Side-chain swaps in a minibinder against a Sphingobacterium DUF2116 protein

The target is a DUF2116 family Zn-ribbon domain-containing protein from Sphingobacterium.

Target sequence: MKIAERVCIECNSTLKGRSDKRFCDDGCRNNYNNRLNSNQTSYVRTVNAVLRKNRKILMESLTEGHKVKVDKTILIEAGFQFDFFTHQYKTTAGKVYIFVYEYGYLPLKDDQFLLVKKFE

Starting binder: QPDELTEPEAYQAAQELMRVAREAPPEERVREARRVLRRYFRGRGRYRRLVREVLEAMRAGDVKRVMDLLFPFMYGKDAQ

The two are predicted to dock like this:
């Protein structure tokens, strides 16, 4: 059985020294951690940007009001991404409101949506 | 004063009622709810049923029921 070669996680160079060593030096460790953190925060920033755009679309469609009924095409043409929201509220009657922060919507029949501003 | 609340008045009333429902101590909740309801709904008989049902839900500590009662008040009949 061949002994597996230990390598630096960041640069893939063969490691020397202690068996628990993971990086060849502080530079590689710092680069790895910085790159990992940047990738994680980049994805979060991407999702947050979609949520902020969705929120803005709902806000502008309400035009300072607290409710409005719109055709679904208004949201589609504005670039609304229906997969991205913050939470839902289900009434006792079974209606499910979908919220993007303080703005939300309820699907209605005939491809219409009731847009709302949260009152709580 | 007009019998029907304006949209800003209704929004403010709903916000204040939800604050009471979520945050008021149990022993104060009905009293605080009555204060809000009198401020916005006094002399407006069209809301008598809503006022009664909200107070009953407040007495029961049923925050979800309070919120559900306010949806059609805030958003109209399509909300139900």
């Amino acid at each position: 059985m061949k002994i597996a070669e230990r390598v630096c996680i960041e640069c893939n160079s063969t490691l020397k020294g202690r068996s628990d060593k993971r990086f060849c030096d502080d530079g590689c460790r710092n680069n790895y951690n910085n790159r990992l953190n940047s990738n994680q925060t980049s994805y979060v920033r991407t999702v947050n940007a979609v949520l902020r755009k969705n929120r803005k679309i709902l806000m502008e469609s309400l035009t300072e009001g607290h409710k409005v009924k719109v055709d679904k095409t208004i949201l589609i043409e504005a670039g609304f991404q229906f997969d991205f929201f913050t939470h839902q509220y289900k009434t006792t009657a079974g209606k499910v409101y979908i919220f993007v922060y303080e703005y939300g919507y309820l699907p209605l029949k005939d491809d219409q949506f009731l847009l709302v501003k949260k009152f709580e | 004063q007009p019998d029907e609340l304006t949209e800003p008045e209704a929004y403010q009333a709903a916000q204040e009622l939800m604050r009471v429902a979520r945050e008021a101590p149990p022993e104060e909740r009905v009293r605080e709810a009555r204060r809000v309801l009198r401020r916005y709904f006094r002399g407006r008989g069209r809301y008598r049923r809503l006022v009664r049902e909200v107070l009953e839900a407040m007495r029961a500590g049923d925050v979800k029921r309070v919120m559900d009662l306010l949806f059609p008040f805030m958003y109209g009949k399509d909300a139900q």

All structures here are computed, and every binding outcome is a prediction drawn from them rather than a measurement.

Trial 1. E7L replaces a glutamate in the binder's helix 1 that forms a salt bridge with K67, on a target strand. Next to the starting design, the variant is predicted to bind far worse, so the start remains the incumbent. No reliable pose emerges. Leucine can offer neither charge pairing nor side-chain hydrogen bonds, which probably matter here.

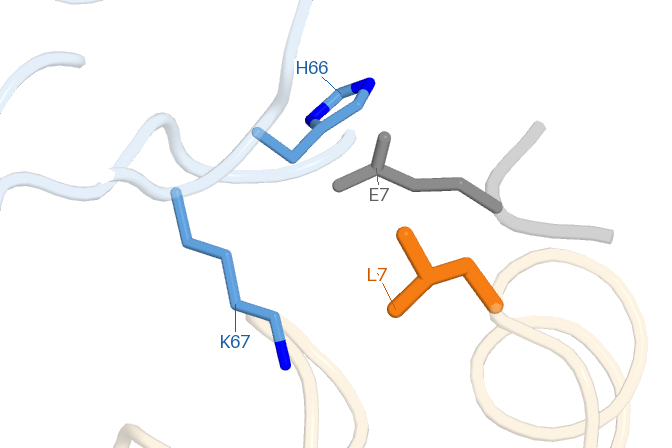
E7L beside target H66 and K67, with the old side chain gray, the new one orange and target residues blue. These views use one predicted model apiece and draw its polar contacts as dashes; only those that persist from model to model count as bonds in the text.

Trial 2. In Y11F/F71M, the helix 1 tyrosine lies against target loop residues H66, K118 and F119 and neighboring K117, hydrogen-bonding to the K118 backbone. The helix 4 phenylalanine touches target Y89, Y97 and F119. Predicted affinity rises, and the variant becomes the incumbent. Both new residues keep their packing partners, and binder Y75 now reaches target Y97. The lost bond to K118 seems dispensable, though neither swap can be credited alone.

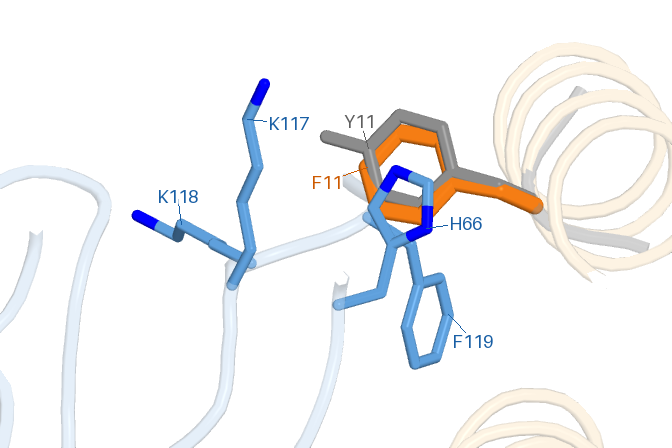
Y11F with target H66, K117, K118 and F119.

Trial 3. F11Y/K64E restores the hydroxyl to the ring beside target H66 and F119, and replaces a helix 4 lysine that hydrogen-bonds to target Y89 and the K90 backbone. The model expects binding to fall sharply, and the incumbent stays. The variant finds no dependable placement. Glutamate cannot donate lysine's hydrogen bonds, but the tyrosine may also contribute.

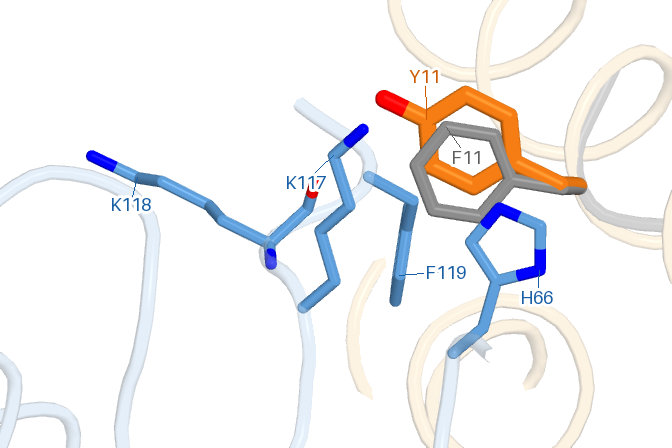
F11Y laid onto the earlier design's pose, with target H66, K117, K118 and F119.

Trial 4. R22I/D68Q changes a helix 1 arginine paired with the target's terminal E120, and a helix 4 aspartate that hydrogen-bonds to target Y89 and T92 and touches T91. The modelled complex appears much less stable than the incumbent's, and both swaps are dropped. Its geometry is uncertain. Isoleucine cannot form the salt bridge, and glutamine may be too long for aspartate's hydrogen bonds.

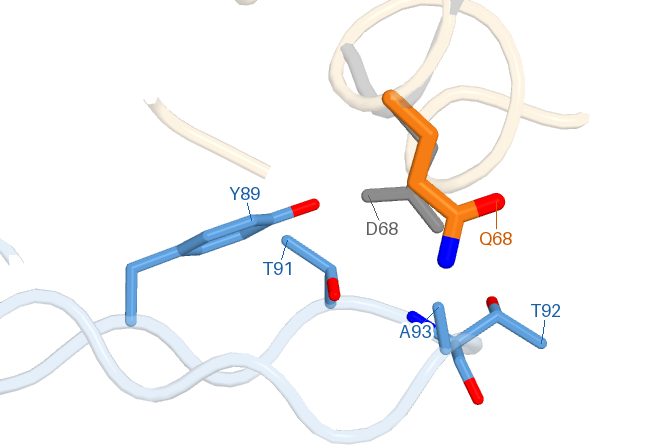
D68Q laid onto the earlier design's pose, with target Y89, T91, T92 and A93.

Trial 5. F11Y/D68S alters the ring resting on target H66 and K117 to F119, and the aspartate bonded to target Y89 and T92. Affinity is estimated to be far lower than the incumbent's, and the pair is discarded. Y11 loses K117 and K118. S68 still bonds to T92 but reaches Y89 only through a backbone hydrogen bond, and binder K64 loses its bond to target K90. Both patches plausibly loosen.

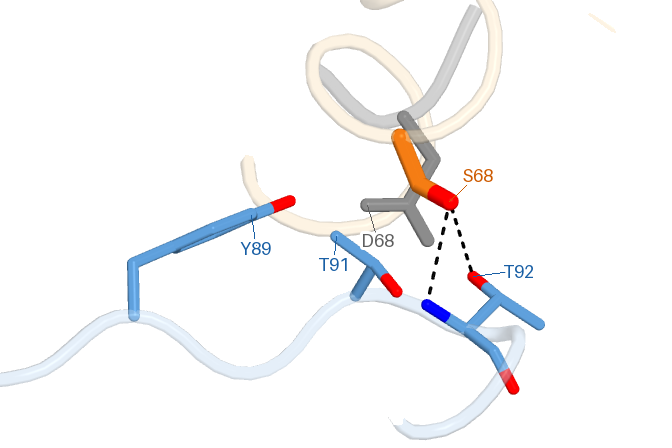
D68S with target Y89, T91 and T92.

Trial 6. E7K/A14K replaces the glutamate engaging target H66 and K67, and a helix 1 alanine against target F119. In this model, the swaps leave the binder much worse at binding, and neither is kept. The model cannot place the variant with confidence. K7 would probably repel target K67, while K14 brings bulk and charge to a nonpolar contact.

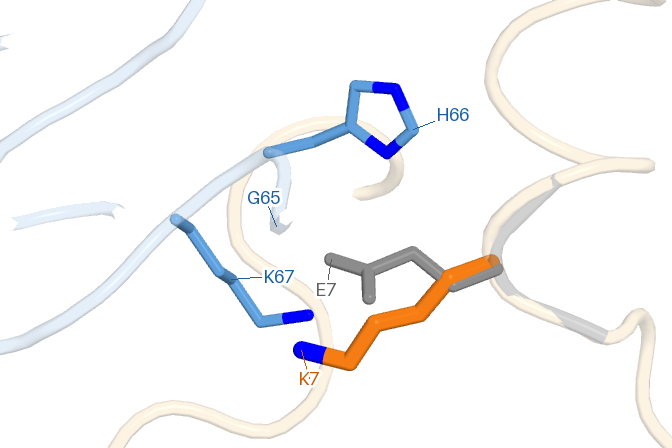
E7K laid onto the earlier design's pose, with target G65, H66 and K67.

Trial 7. R22K/K64L changes the arginine paired with target E120 and the lysine bonded to target Y89 and K90. Against the incumbent, the variant is predicted to bind far more weakly and is set aside. No trustworthy pose results. Keeping a positive charge at 22 is not enough in this pair; lysine's shorter reach or the lost hydrogen bonds at 64 could be responsible.

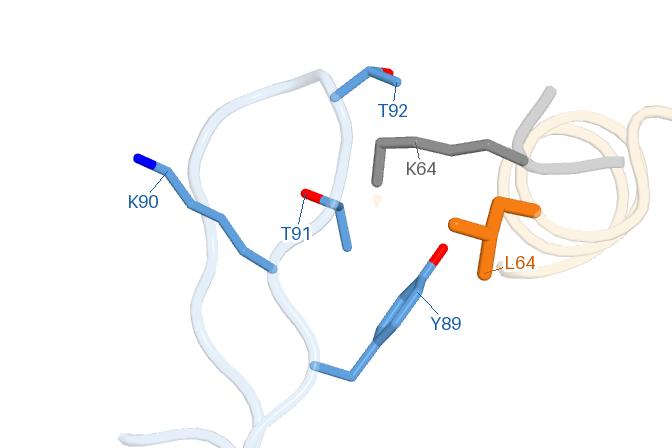
K64L with target Y89, K90, T91 and T92.

Trial 8. F11W/M67Y enlarges the ring against target H66 and K117 to F119, and replaces a helix 4 methionine touching target Y89, F119 and E120. Predicted affinity climbs above the incumbent's, and both swaps carry forward. W11 keeps the same partners. Y67 packs against Y89 and F119 and bonds to the F119 backbone, while binder Q15 and R22 gain bonds to the target E120 backbone. A firmer hold on the target's tail may explain the gain.

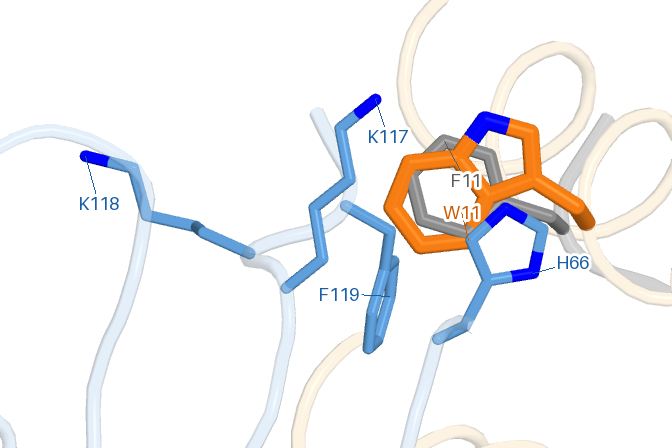
F11W with target H66, K117, K118 and F119.

Trial 9. W11F/P72M shrinks the ring lying on target H66 and K117 to F119, and replaces a helix 4 proline with no lasting target contact. The model expects binding to rise, making this the incumbent. F11 retains the packing, and binder E7 gains hydrogen bonds to target H66 and the K67 backbone, although binder Q15 and K64 each lose a bond. M72 also stays clear of the target. Removing proline may regularize the helix, but that effect is not isolated.

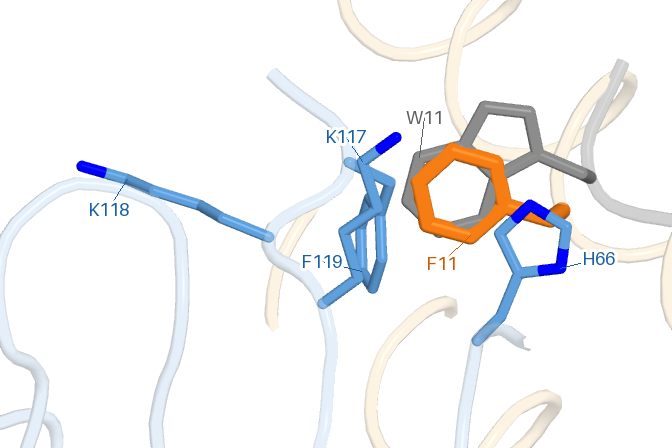
W11F with target H66, K117, K118 and F119.

Trial 10. A14W/M71T changes the alanine against target F119 and the methionine touching target Y89, Y97 and F119. The computed complex appears far less stable, so the incumbent stands. No convincing pose is found. Tryptophan may crowd F119, and short, polar threonine probably underfills the space among the target's rings.

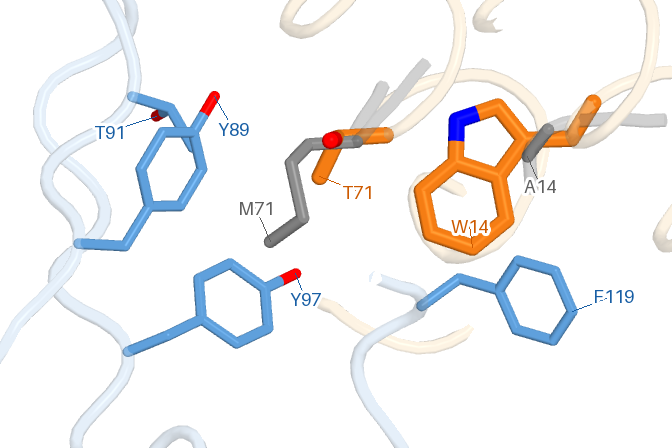
M71T and A14W with target Y89, T91, Y97 and F119.

Trial 11. F11Y/K64Y adds a hydroxyl to the ring beside target H66 and K117 to F119, and replaces a lysine that now only grazes target Y89. Estimated affinity is lower than the incumbent's, and neither swap is retained. Y11 bonds to the K118 backbone but stops packing against that residue, and binder E7 loses a bond to H66. Y64 makes little contact, so its ring seems to offer no compensation.

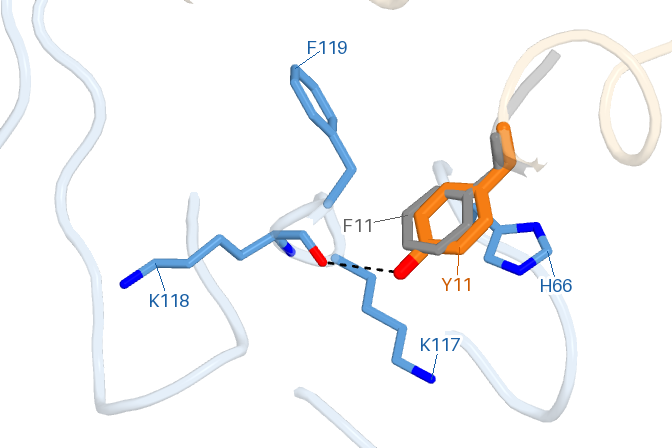
F11Y with target H66, K117, K118 and F119.

Trial 12. E7M/R22M replaces the glutamate hydrogen-bonded to target H66 and K67 and the arginine paired with target E120. In this model, the binder becomes much worse at binding, and the incumbent is unchanged. M7 still lies against H66 and K67 but without the hydrogen bonds, and M22 scarcely reaches E120. Nonpolar contact appears a poor substitute at one or both of these polar sites.

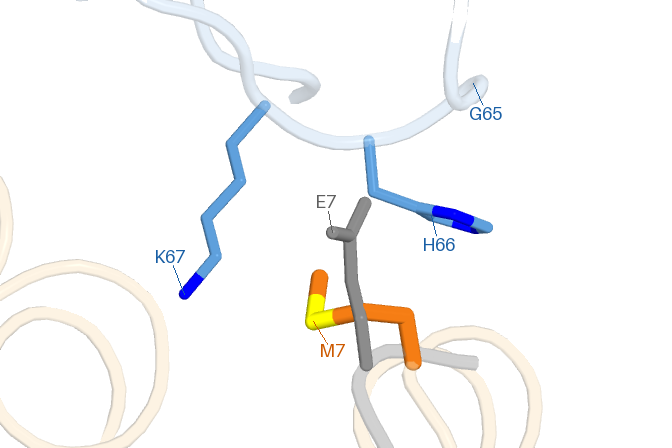
E7M with target G65, H66 and K67.

Trial 13. Q15M/Y67F changes a helix 1 glutamine touching target F119 and the tyrosine against target Y89 and F119. The variant is predicted to bind about as well as the incumbent, which stays. M15 touches F119 and E120, and F67 keeps the tyrosine's partners. Unless the swaps offset each other, neither polar group seems essential in this design.

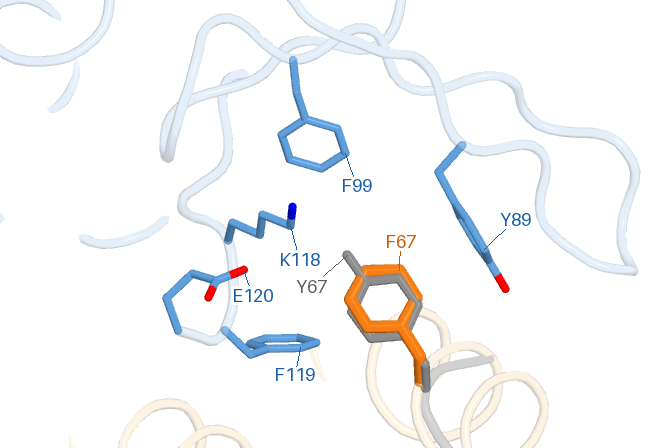
Y67F with target Y89, F99, K118, F119 and E120.

Trial 14. F11V/D68N replaces the ring spanning target H66 and K117 to F119, and the aspartate bonded to target Y89 and T92. Predicted affinity sinks below the incumbent's, and the variant is dropped. N68 preserves the aspartate's contacts, whereas V11 reaches only H66 and binder E7 loosens from H66 and K67. The smaller residue at 11 is the likelier cause, although the lost charge may count.

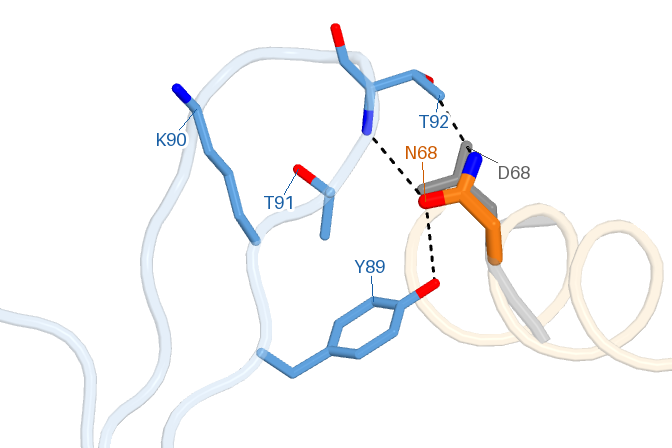
D68N with target Y89, K90, T91 and T92.

Trial 15. Y67M returns methionine to the position against target Y89 and F119. The model expects binding to strengthen, and the variant becomes the incumbent. M67 has the same partners, while binder Q15 and R19 gain hydrogen bonds to the target E120 backbone. The flexible side chain may let the target's tail settle closer to helix 1, which suggests that the tyrosine was not essential to the gain in trial 8.

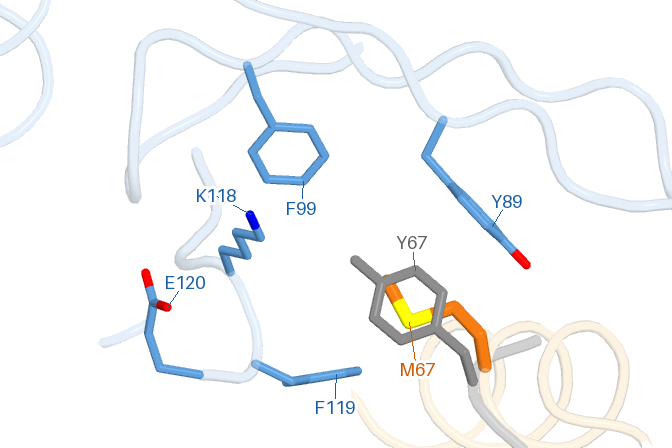
Y67M with target Y89, F99, K118, F119 and E120.

Trial 16. F11D/R19M replaces the ring on target H66 and K117 to F119, and a helix 1 arginine bonded to the target E120 backbone. The modelled complex appears far less stable, and both swaps are rejected. D11 touches only H66, and M19 makes no sustained contact. Binder R22 gains a salt bridge with E120, but this apparently cannot make up for the lost packing and hydrogen bonds.

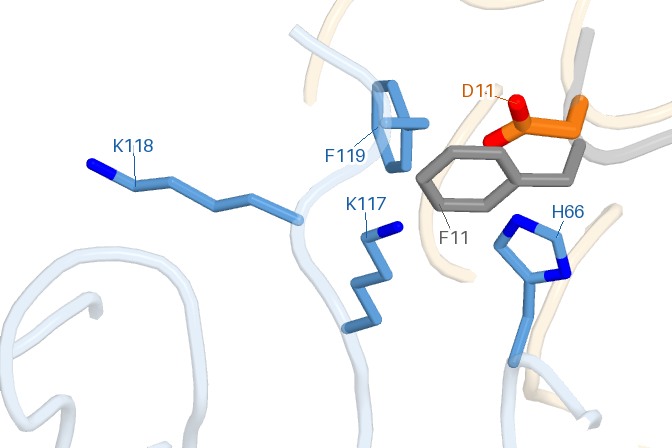
F11D with target H66, K117, K118 and F119.

Trial 17. F11M alone changes the ring against target H66 and K117 to F119. Affinity is estimated to be far below that of the incumbent, which remains. M11 loses K118, and binder Q15 shifts from target E120 to F119. Hydrophobic character alone seems insufficient here; a broad, flat ring probably supports the target's tail better.

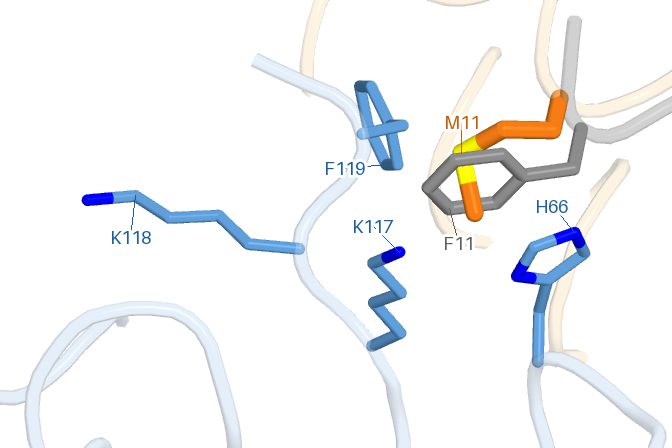
F11M with target H66, K117, K118 and F119.

Trial 18. F11Y/A14F alters the same ring, beside target H66 and K117 to F119, and the alanine against target F119. In this model, the pair leaves binding much weaker and is not adopted. Y11 trades packing on K118 for a bond to its backbone, and F14 still touches only F119. Binder Q15 and R19 lose their bonds to target E120, perhaps because the added bulk displaces the tail.

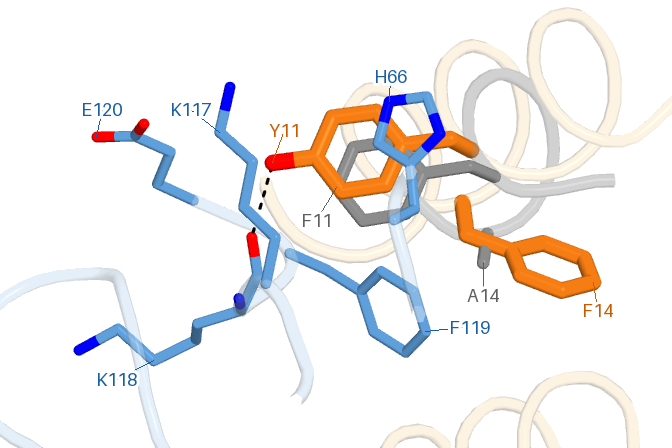
F11Y and A14F with target H66, K117, K118, F119 and E120.

Trial 19. F11Y/M71Q changes the ring on target H66 and K117 to F119, and the methionine among target Y89, Y97 and F119. The variant is predicted to bind far worse than the incumbent, which is retained. Y11 keeps its packing and bonds to the K118 backbone, but Q71 loses Y97, and binder Q15 and R19 release the target E120 backbone. A polar amide probably suits this aromatic patch poorly, though the tyrosine may share the blame.

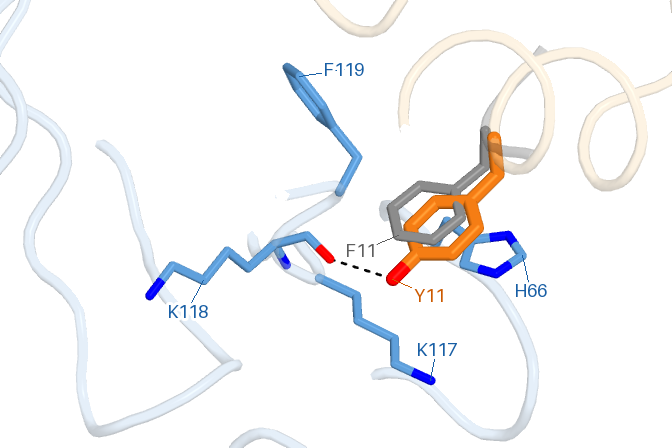
F11Y with target H66, K117, K118 and F119.

The best design overall comes from trial 15. It differs from the start by Y11F/F71M/P72M and is predicted, with a confident interface, to bind far better.

Final binder: QPDELTEPEAFQAAQELMRVAREAPPEERVREARRVLRRYFRGRGRYRRLVREVLEAMRAGDVKRVMDLLMMFMYGKDAQ

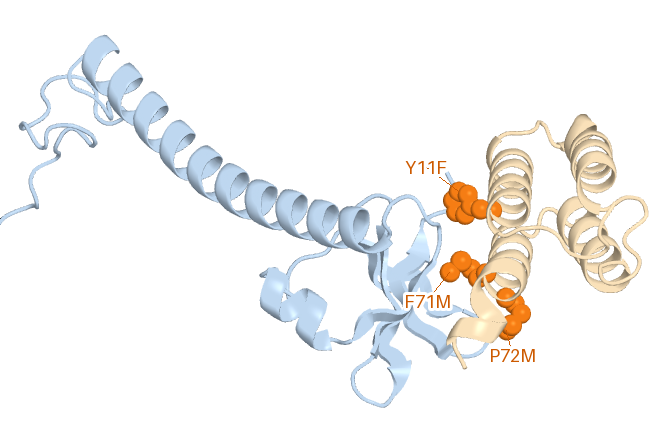
The final complex, with the target pale blue, the binder pale orange and side chains that differ from the start as orange spheres.

The predictions favor a binder that surrounds target F119 with nonpolar side chains from helices 1 and 4. Binder F11, A14, M18, M67, L70, M71, M74 and Y75 all touch it, though 18, 70, 74 and 75 are never varied. Position 11 favors an aromatic ring spanning target H66 and K117 to F119. Phenylalanine and tryptophan both appear in improved designs, methionine does much worse, and variants with valine, aspartate or a restored tyrosine all lose, always alongside another swap. Methionine outperforms tyrosine at 67 and suits 71, against the target's aromatic residues. Methionine at 72 accompanies a gain without touching the target.

Around this core, the predictions favor polar side chains: glutamate at 7 for target H66 and K67, arginines at 19 and 22 for the target's tail, lysine at 64 for target Y89 and K90, and aspartate at 68 for target Y89 and T92. They disfavor nonpolar or positive residues at 7, bulk at 14, polar residues at 71, and a longer or shorter side chain at 68. Apart from E7L, these last cautions rest on paired swaps, so each position's share is uncertain.